Target, a DUF402 domain-containing protein from Actinomycetes: MTGTAEGTGSRIRVQKRKWALPGGDGPRLATEWDARVLGTDAFGTWLFCAEGETHRRSDGRPLVVPSDGVQLMPASGWWAAWWWRKEHWIGVDICTPPVLDAAGWSYVDLELDLARLADGTVLLVDEDEFEQAITEYRLPSEVITAARAEAASLRGRLADAAEPVVAAGWQWLQLV

Starting design, a 63-residue minibinder: MKSSDISSATKVSILKYLVEYYKFLDSFDIDVDDDGVDITVQVEISRGDDGVLSVKFKVIKVN

Predicted starting complex, target first:
């Protein structure tokens, strides 16, 4: 059986959204793409995008995927994360918990990011953009609290060399 | 130009330089090509007690 290595597996739409301005019609689409479903484990659902694919931005600028990568839609929590083959790094979006429905996966990005780089260095990125978004979009207090709690939790988890989800993402990526 | 307008590829490139050359600094400025536009980005770094780096980007010049 050669399923994962030879392009078998279902495809699913993913929509990354941004919080809407006060008085708007809700979260707006920022980027969408189609991903291959690799499978599910205790951490959640794992998706794959290949180097060279184009993700479609609503602002009209193309986003060409720079590396093979897997994305985790976690079973719970206010995040989604990528493991990138070429740079050997993990990128984490702090976001509303990803939701699966008939249209595919969707989540609302909250402007706060973490990364674990190839040498193990952990970054917390764009805190100032998150603080600006709180005021600009009048984020609900429960959203702010959840985002901060998740960022603090993942900060510790990504810094831990033994963190199981880190290894899981690399293991899934090795299958493709 | 807001820091959120810097492309992901440009941010990745800056972060690679940070790791290799600059991670012990409080800040540095770097000239980069962002999708065909030459910009100067100020990178501000602070280090937490746990070793995690907090990183902020600010576009300070568009050439």
């Amino acid at each position: 059986m050669t399923g994962t290595a030879e392009g078998t597996g279902s495809r699913i739409r993913v929509q990354k959204r941004k919080w809407a301005l006060p008085g708007g019609d809700g979260p707006r689409l920022a980027t969408e793409w189609d991903a291959r479903v690799l499978g599910t484990d205790a951490f959640g659902t794992w998706l794959f995008c290949a180097e060279g694919e184009t993700h479609r931005r609503s602002d009209g600028r193309p986003l060409v995927v720079p590396s093979d990568g897997v994305q985790l839609m976690p079973a719970s929590g206010w995040w989604a994360a990528w493991w990138w083959r070429k740079e050997h790094w993990i990128g984490v979006d702090i976001c509303t918990p990803p939701v699966l429905d008939a249209a595919g996966w969707s989540y609302v990005d909250l402007e706060l990011d973490l990364a674990r780089l190839a040498d193990g260095t952990v970054l917390l990125v764009d805190e100032d953009e998150f603080e600006q978004a709180i005021t600009e979009y009048r984020l609900p207090s429960e959203v702010i609290t959840a985002a901060r709690a998740e960022a603090a939790s993942l900060r510790g988890r990504l810094a831990d060399a033994a963190e199981p989800v880190v290894a899981a993402g690399w293991q899934w990526l090795q299958l493709v | 130009m807001k820091s959120s307008d810097i492309s992901s590829a440009t941010k990745v490139s800056i972060l690679k330089y940070l790791v290799e050359y600059y991670k012990f600094l409080d800040s540095f400025d770097i000239d980069v090509d962002d999708d065909g536009v030459d910009i100067t980005v100020q990178v501000e770094i602070s280090r937490g007690d746990d070793g995690v780096l907090s990183v902020k980007f600010k576009v300070i010049k568009v050439n």

The site includes a target strand running through V122, L123, L124 and V125, hydrophobic surface around W89, and charged residues such as D126, E129 and R155. The binder pairs its third strand with that target strand and rests its helix against W89. All structures and outcomes here are computed by a model, and none is measured in the laboratory.

Each variant is compared with its parent, the best design up to that point.

## Variant 1

What follows from V to M at position 55 and F to Y at position 57? Binder V55 makes backbone hydrogen bonds with target L124 and D126, and F57 rests on target V125.

Result: The calculation strongly disfavors the pair and finds no reliable pose. Methionine may suit the paired strand less than β-branched valine, but the two mutations cannot be separated here.

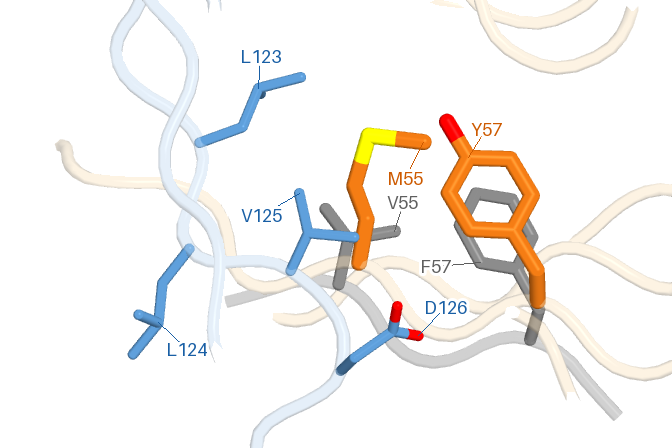
V to M at 55 and F to Y at 57 beside target L123 to D126, with old side chains gray, new ones orange and target residues blue. Only one of the repeated predictions is pictured each time, with dashes for its possible hydrogen bonds; the text counts only contacts that most of the models share.

## Variant 2

How do K to L at position 11 and K to R at position 56 fare? Binder K11 forms a salt bridge with target D126, and K56 lies against target D128.

Result: The variant is inferior by the score. R56 adds a salt bridge with D128, but L11 only grazes target W89. Losing the charge pair with D126 may outweigh the gain.

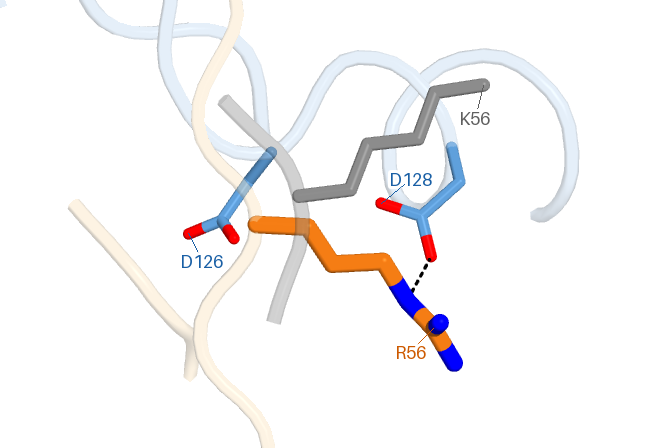
K to R at 56, with target D126 and D128.

## Variant 3

What about S to A at position 3 and L to V at position 15? Binder S3 hydrogen-bonds to target E129, and L15 contacts target W89 and L123.

Result: The calculation favors this variant, which becomes the parent. A3 sits against E129, and V15 keeps only L123. Binder S4 gains a hydrogen bond to target E111, while binder D5 and D34 engage target R61. The smaller side chains may let these neighbors settle, though neither mutation can be credited alone.

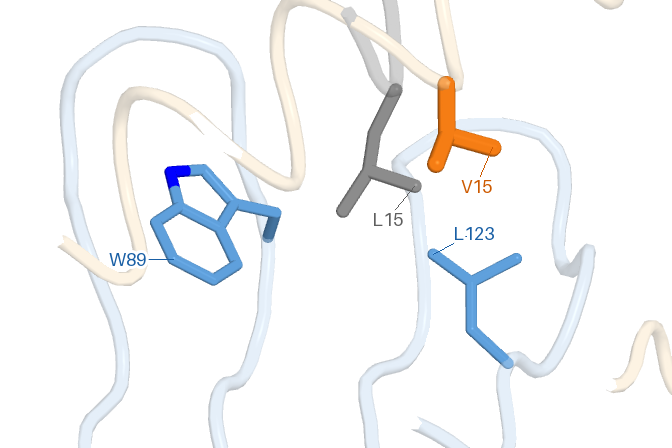
L to V at 15, with target W89 and L123.

## Variant 4

How does K to F at position 2 compare? In the parent, binder K2 forms a salt bridge with target E136.

Result: It is disfavored by the calculation. F2 finds no lasting partner, and the new bonds of binder S4, D5 and D34 disappear. The lysine's charge probably helps tether the N-terminal loop.

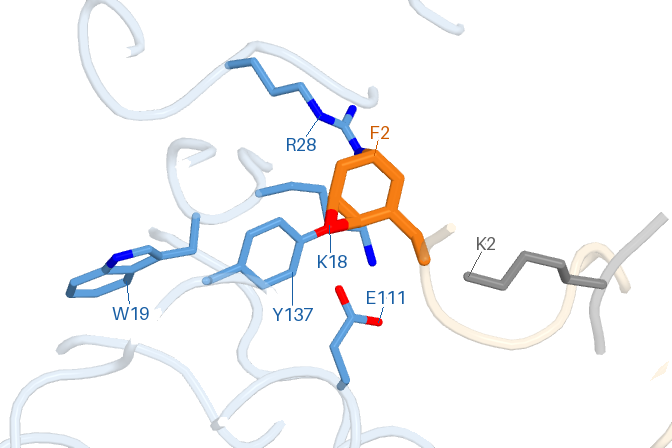
K to F at 2, with the old binder overlaid on the new pose near target K18, W19, E111 and Y137.

## Variant 5

What does V to P at position 55 do? The valine's backbone pairs with target L124 and D126.

Result: By the score, proline is inferior. It touches target V125, but both backbone bonds go, as do the contacts of binder residues 2 to 4. Proline has no amide hydrogen to donate, which likely disrupts the pairing.

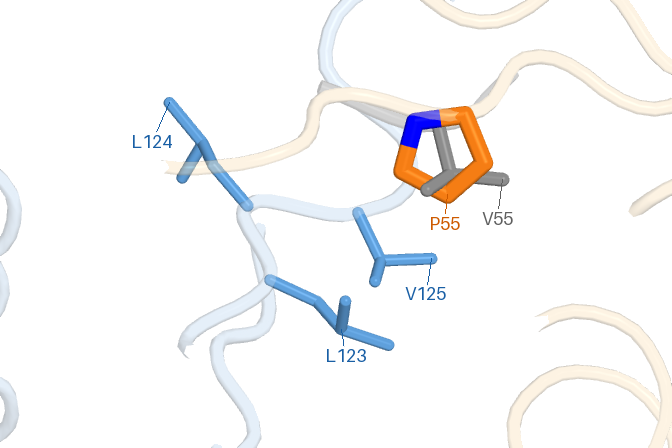
V to P at 55, with target L123, L124 and V125.

## Variant 6

What is the effect of A to L at position 3? Binder A3 lies against target E129.

Result: The calculation disfavors it. L3 holds no consistent contact, and binder K2, S4 and D34 lose polar interactions. A bulky hydrophobic group seems poorly suited to this acidic surface.

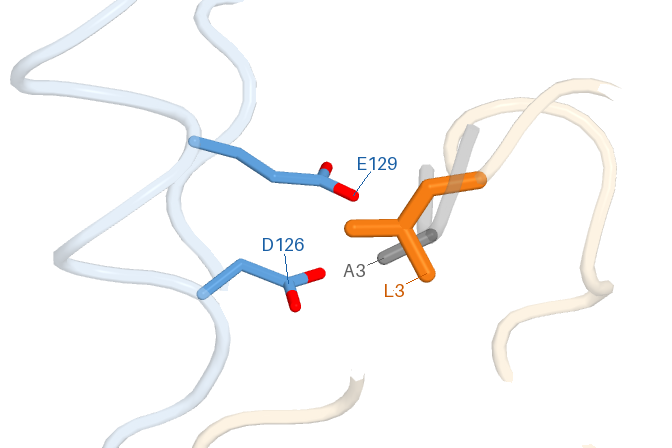
A to L at 3, with target D126 and E129.

## Variant 7

What comes of S to M at position 4 and S to N at position 8? Binder S4 hydrogen-bonds to target E111, and S8 just brushes target W89.

Result: This pair is far inferior by the score. M4 has no stable partner, N8 only skims target K16, and binder A3 and D5 lose contacts. Removing the hydroxyl at 4 may loosen the loop, though asparagine could also contribute.

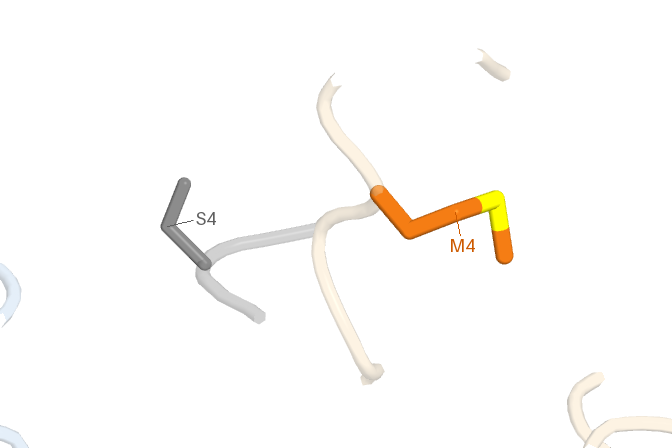
S to M at 4, with the old binder overlaid on the new pose and no target residue near enough to draw.

## Variant 8

How do V to W at position 52, L to K at position 53 and F to L at position 57 fare? Binder V52 touches target V122 and R155, and F57 touches target V125. Binder L53 covers target T121 and L123 and pairs with the V122 and L124 backbone.

Result: The calculation heavily disfavors the set. W52 trades V122 for target A159, K53 loses T121 and the V122 backbone bond, and L57 leaves V125. Despite new hydrogen bonds to target R155 and D126, the strand probably fits less closely.

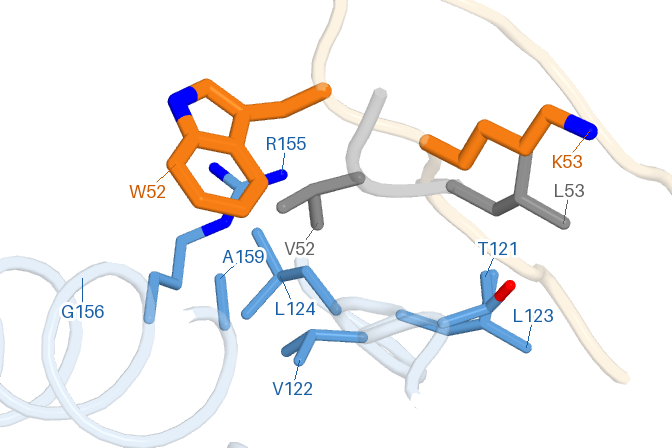
L to K at 53 and V to W at 52, with target T121 to L124, R155 and A159.

## Variant 9

What about K to H at position 11 and L to V at position 53? Binder K11 bridges to target D126, while L53 contacts target T121 and L123 and pairs with V122 and L124.

Result: The score marks the variant as much inferior. H11 makes no persistent contact, and V53 keeps its packing but loses the V122 backbone bond. Either the lost salt bridge or the shorter pairing could be responsible.

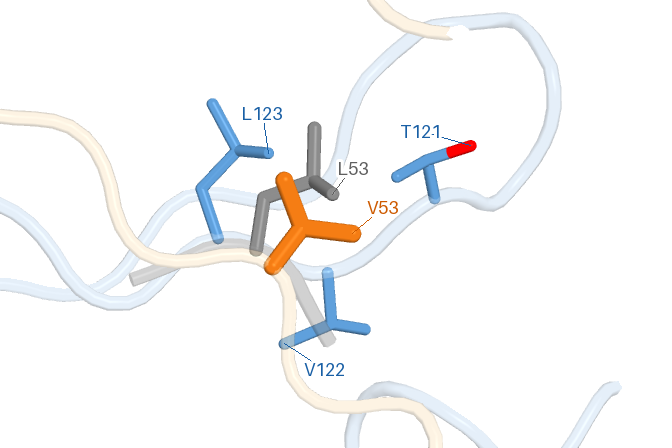
L to V at 53, with target T121, V122 and L123.

## Variant 10

How does S to L at position 8 compare? Binder S8, in the helix, has only a glancing contact with target W89.

Result: It is superior by the score and becomes the parent. L8 nestles against target W89, G91, D113 and V125, and binder A9 now meets W89 too. Leucine probably fills a partly hydrophobic hollow that serine leaves empty.

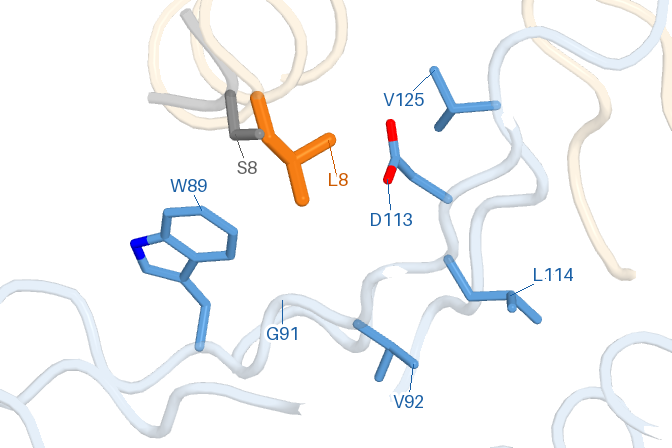
S to L at 8, with target W89, G91, D113 and V125.

## Variant 11

What does D to N at position 35 do? In this parent, binder D35 forms a salt bridge with target R57.

Result: The score is essentially unchanged, and the parent stays. N35 lightly touches target R57, R61 and L63, while binder D5 and D34 lose hydrogen bonds to those arginines. These interactions appear to contribute little, perhaps because water competes for them.

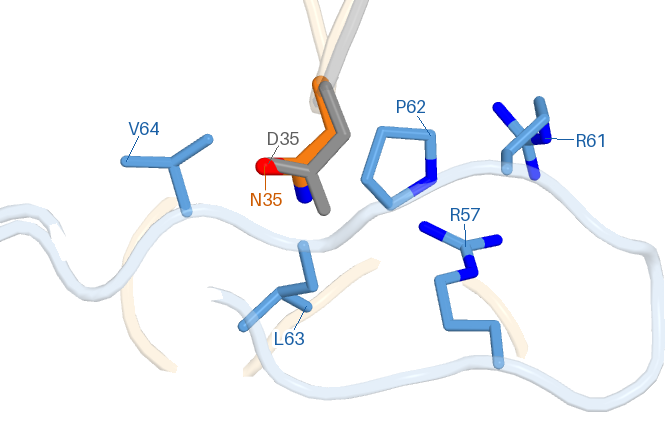
D to N at 35, with target R57, R61 and L63.

## Variant 12

What follows from K to I at position 11 and K to Y at position 56? Binder K11 pairs with target D126, and K56 rests on target D128.

Result: The variant is strongly disfavored by the calculation. I11 contacts target W89 and Y56 contacts target E127 and D128, but binder A3 and S4 lose their partners. Removing two positive charges beside an acidic stretch likely costs more than the packing returns.

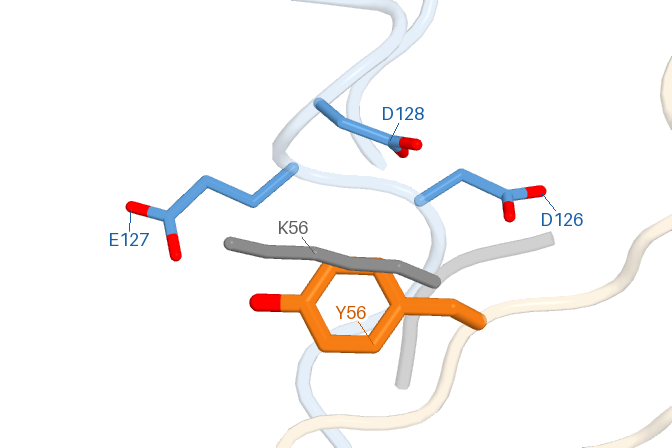
K to Y at 56, with target D126, E127 and D128.

## Variant 13

How do V to M at position 12, V to D at position 52 and K to R at position 56 fare? Binder V12 touches target W89 and L117, V52 touches target V122 and R155, and K56 touches target D128.

Result: Together they are inferior by the score. D52 and R56 form salt bridges with R155 and D128, but D52 leaves V122. M12 reaches target P66, W84, K86 and E87 as well as W89, and the binder shifts. The longer side chain may displace the helix, though its effect is not isolated.

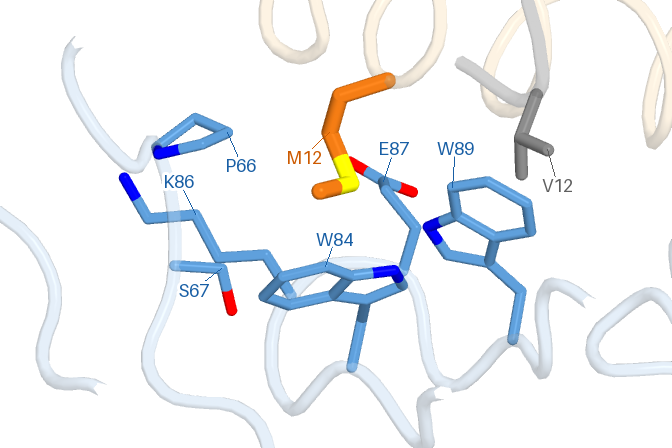
V to M at 12, with the old binder overlaid on the new pose near target P66, W84, E87 and W89.

## Variant 14

What is the effect of V to K at position 55? Binder V55 shares backbone hydrogen bonds with target L124 and D126.

Result: Lysine is far inferior by the score, and no dependable pose emerges. Like methionine and proline, it lacks valine's compact branched shape, which may support the strand here.

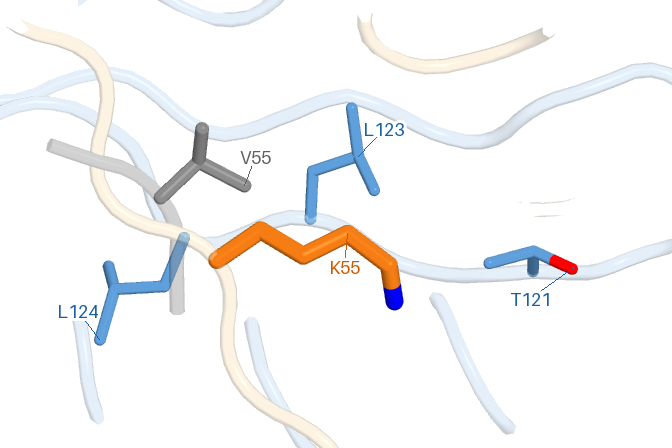
V to K at 55, with the variant overlaid on the parent's pose near target T121, L123 and L124.

## Variant 15

What about D to E at position 50 and F to Y at position 57? Binder D50 forms a salt bridge with target R155, and F57 lies on target V125.

Result: The calculation disfavors the pair. Both interactions persist, so the contacts do not explain the decline. Since Y57 allows a pose here, M55 is the likelier cause of its loss in variant 1.

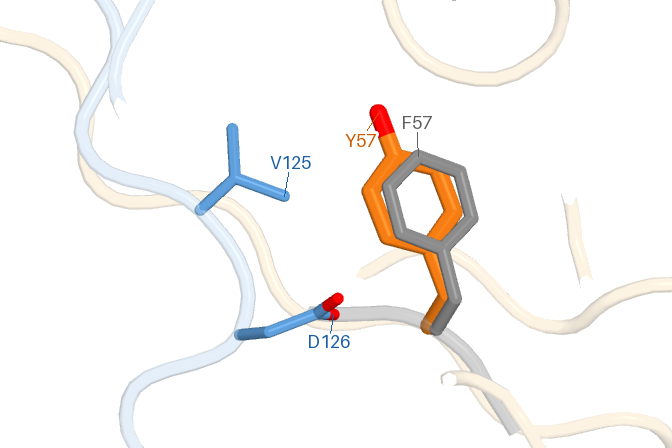
F to Y at 57, with target V125 and D126.

## Variant 16

What comes of K to R at position 16, E to R at position 20 and V to T at position 52? Binder K16 bridges to target E87 and touches target L117. Binder E20 has no regular partner, and V52 contacts target V122 and R155.

Result: The calculation favors the variant, and all three mutations are kept. R16 retains the salt bridge and lies along E87, while R20 stays clear of the target. T52 keeps valine's contacts and adds a hydrogen bond to R155. A similar shape with a hydroxyl plausibly suits this mixed surface, though no mutation is tested alone.

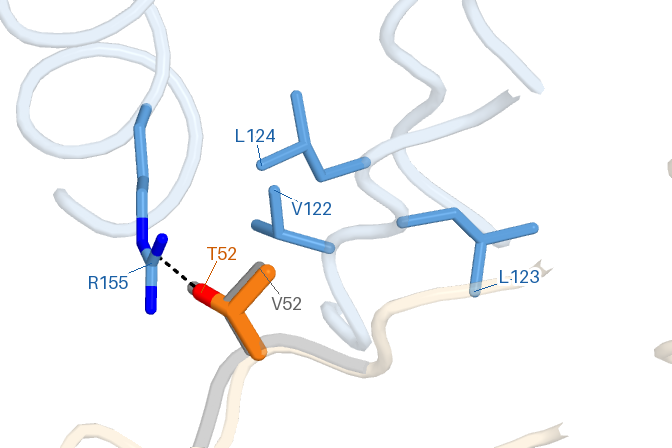
V to T at 52, with target V122, L123, L124 and R155.

## The overall design

Variant 16 is the best design, far superior to the start by the score and with a confidently predicted interface. It carries A3, L8, V15, R16, R20 and T52.

Its sequence: MKASDISLATKVSIVRYLVRYYKFLDSFDIDVDDDGVDITVQVEISRGDDGTLSVKFKVIKVN

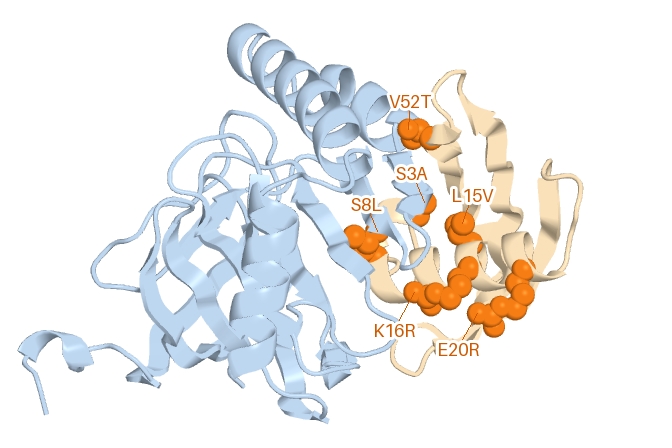
The final complex, with the target pale blue, the binder pale orange and side chains that differ from the start as orange spheres.

## What the target wants

The predictions favor a binder strand paired with target V122, L124 and D126, with leucine at 53, valine at 55 and phenylalanine at 57. Threonine at 52 suits target R155. On the binder's helix, they favor leucine at 8 against target W89 and V125, with compact valines at 12 and 15.

Around this core, they favor positive binder residues at 2, 11 and 16, facing target E136, D126 and E87, and small residues at 3 and 4. The charge at binder position 35 seems dispensable.

The predictions argue against proline or long side chains at 55 and bulky hydrophobic residues in the N-terminal loop. Every variant that removes binder K11 is also disfavored, although each carries another mutation.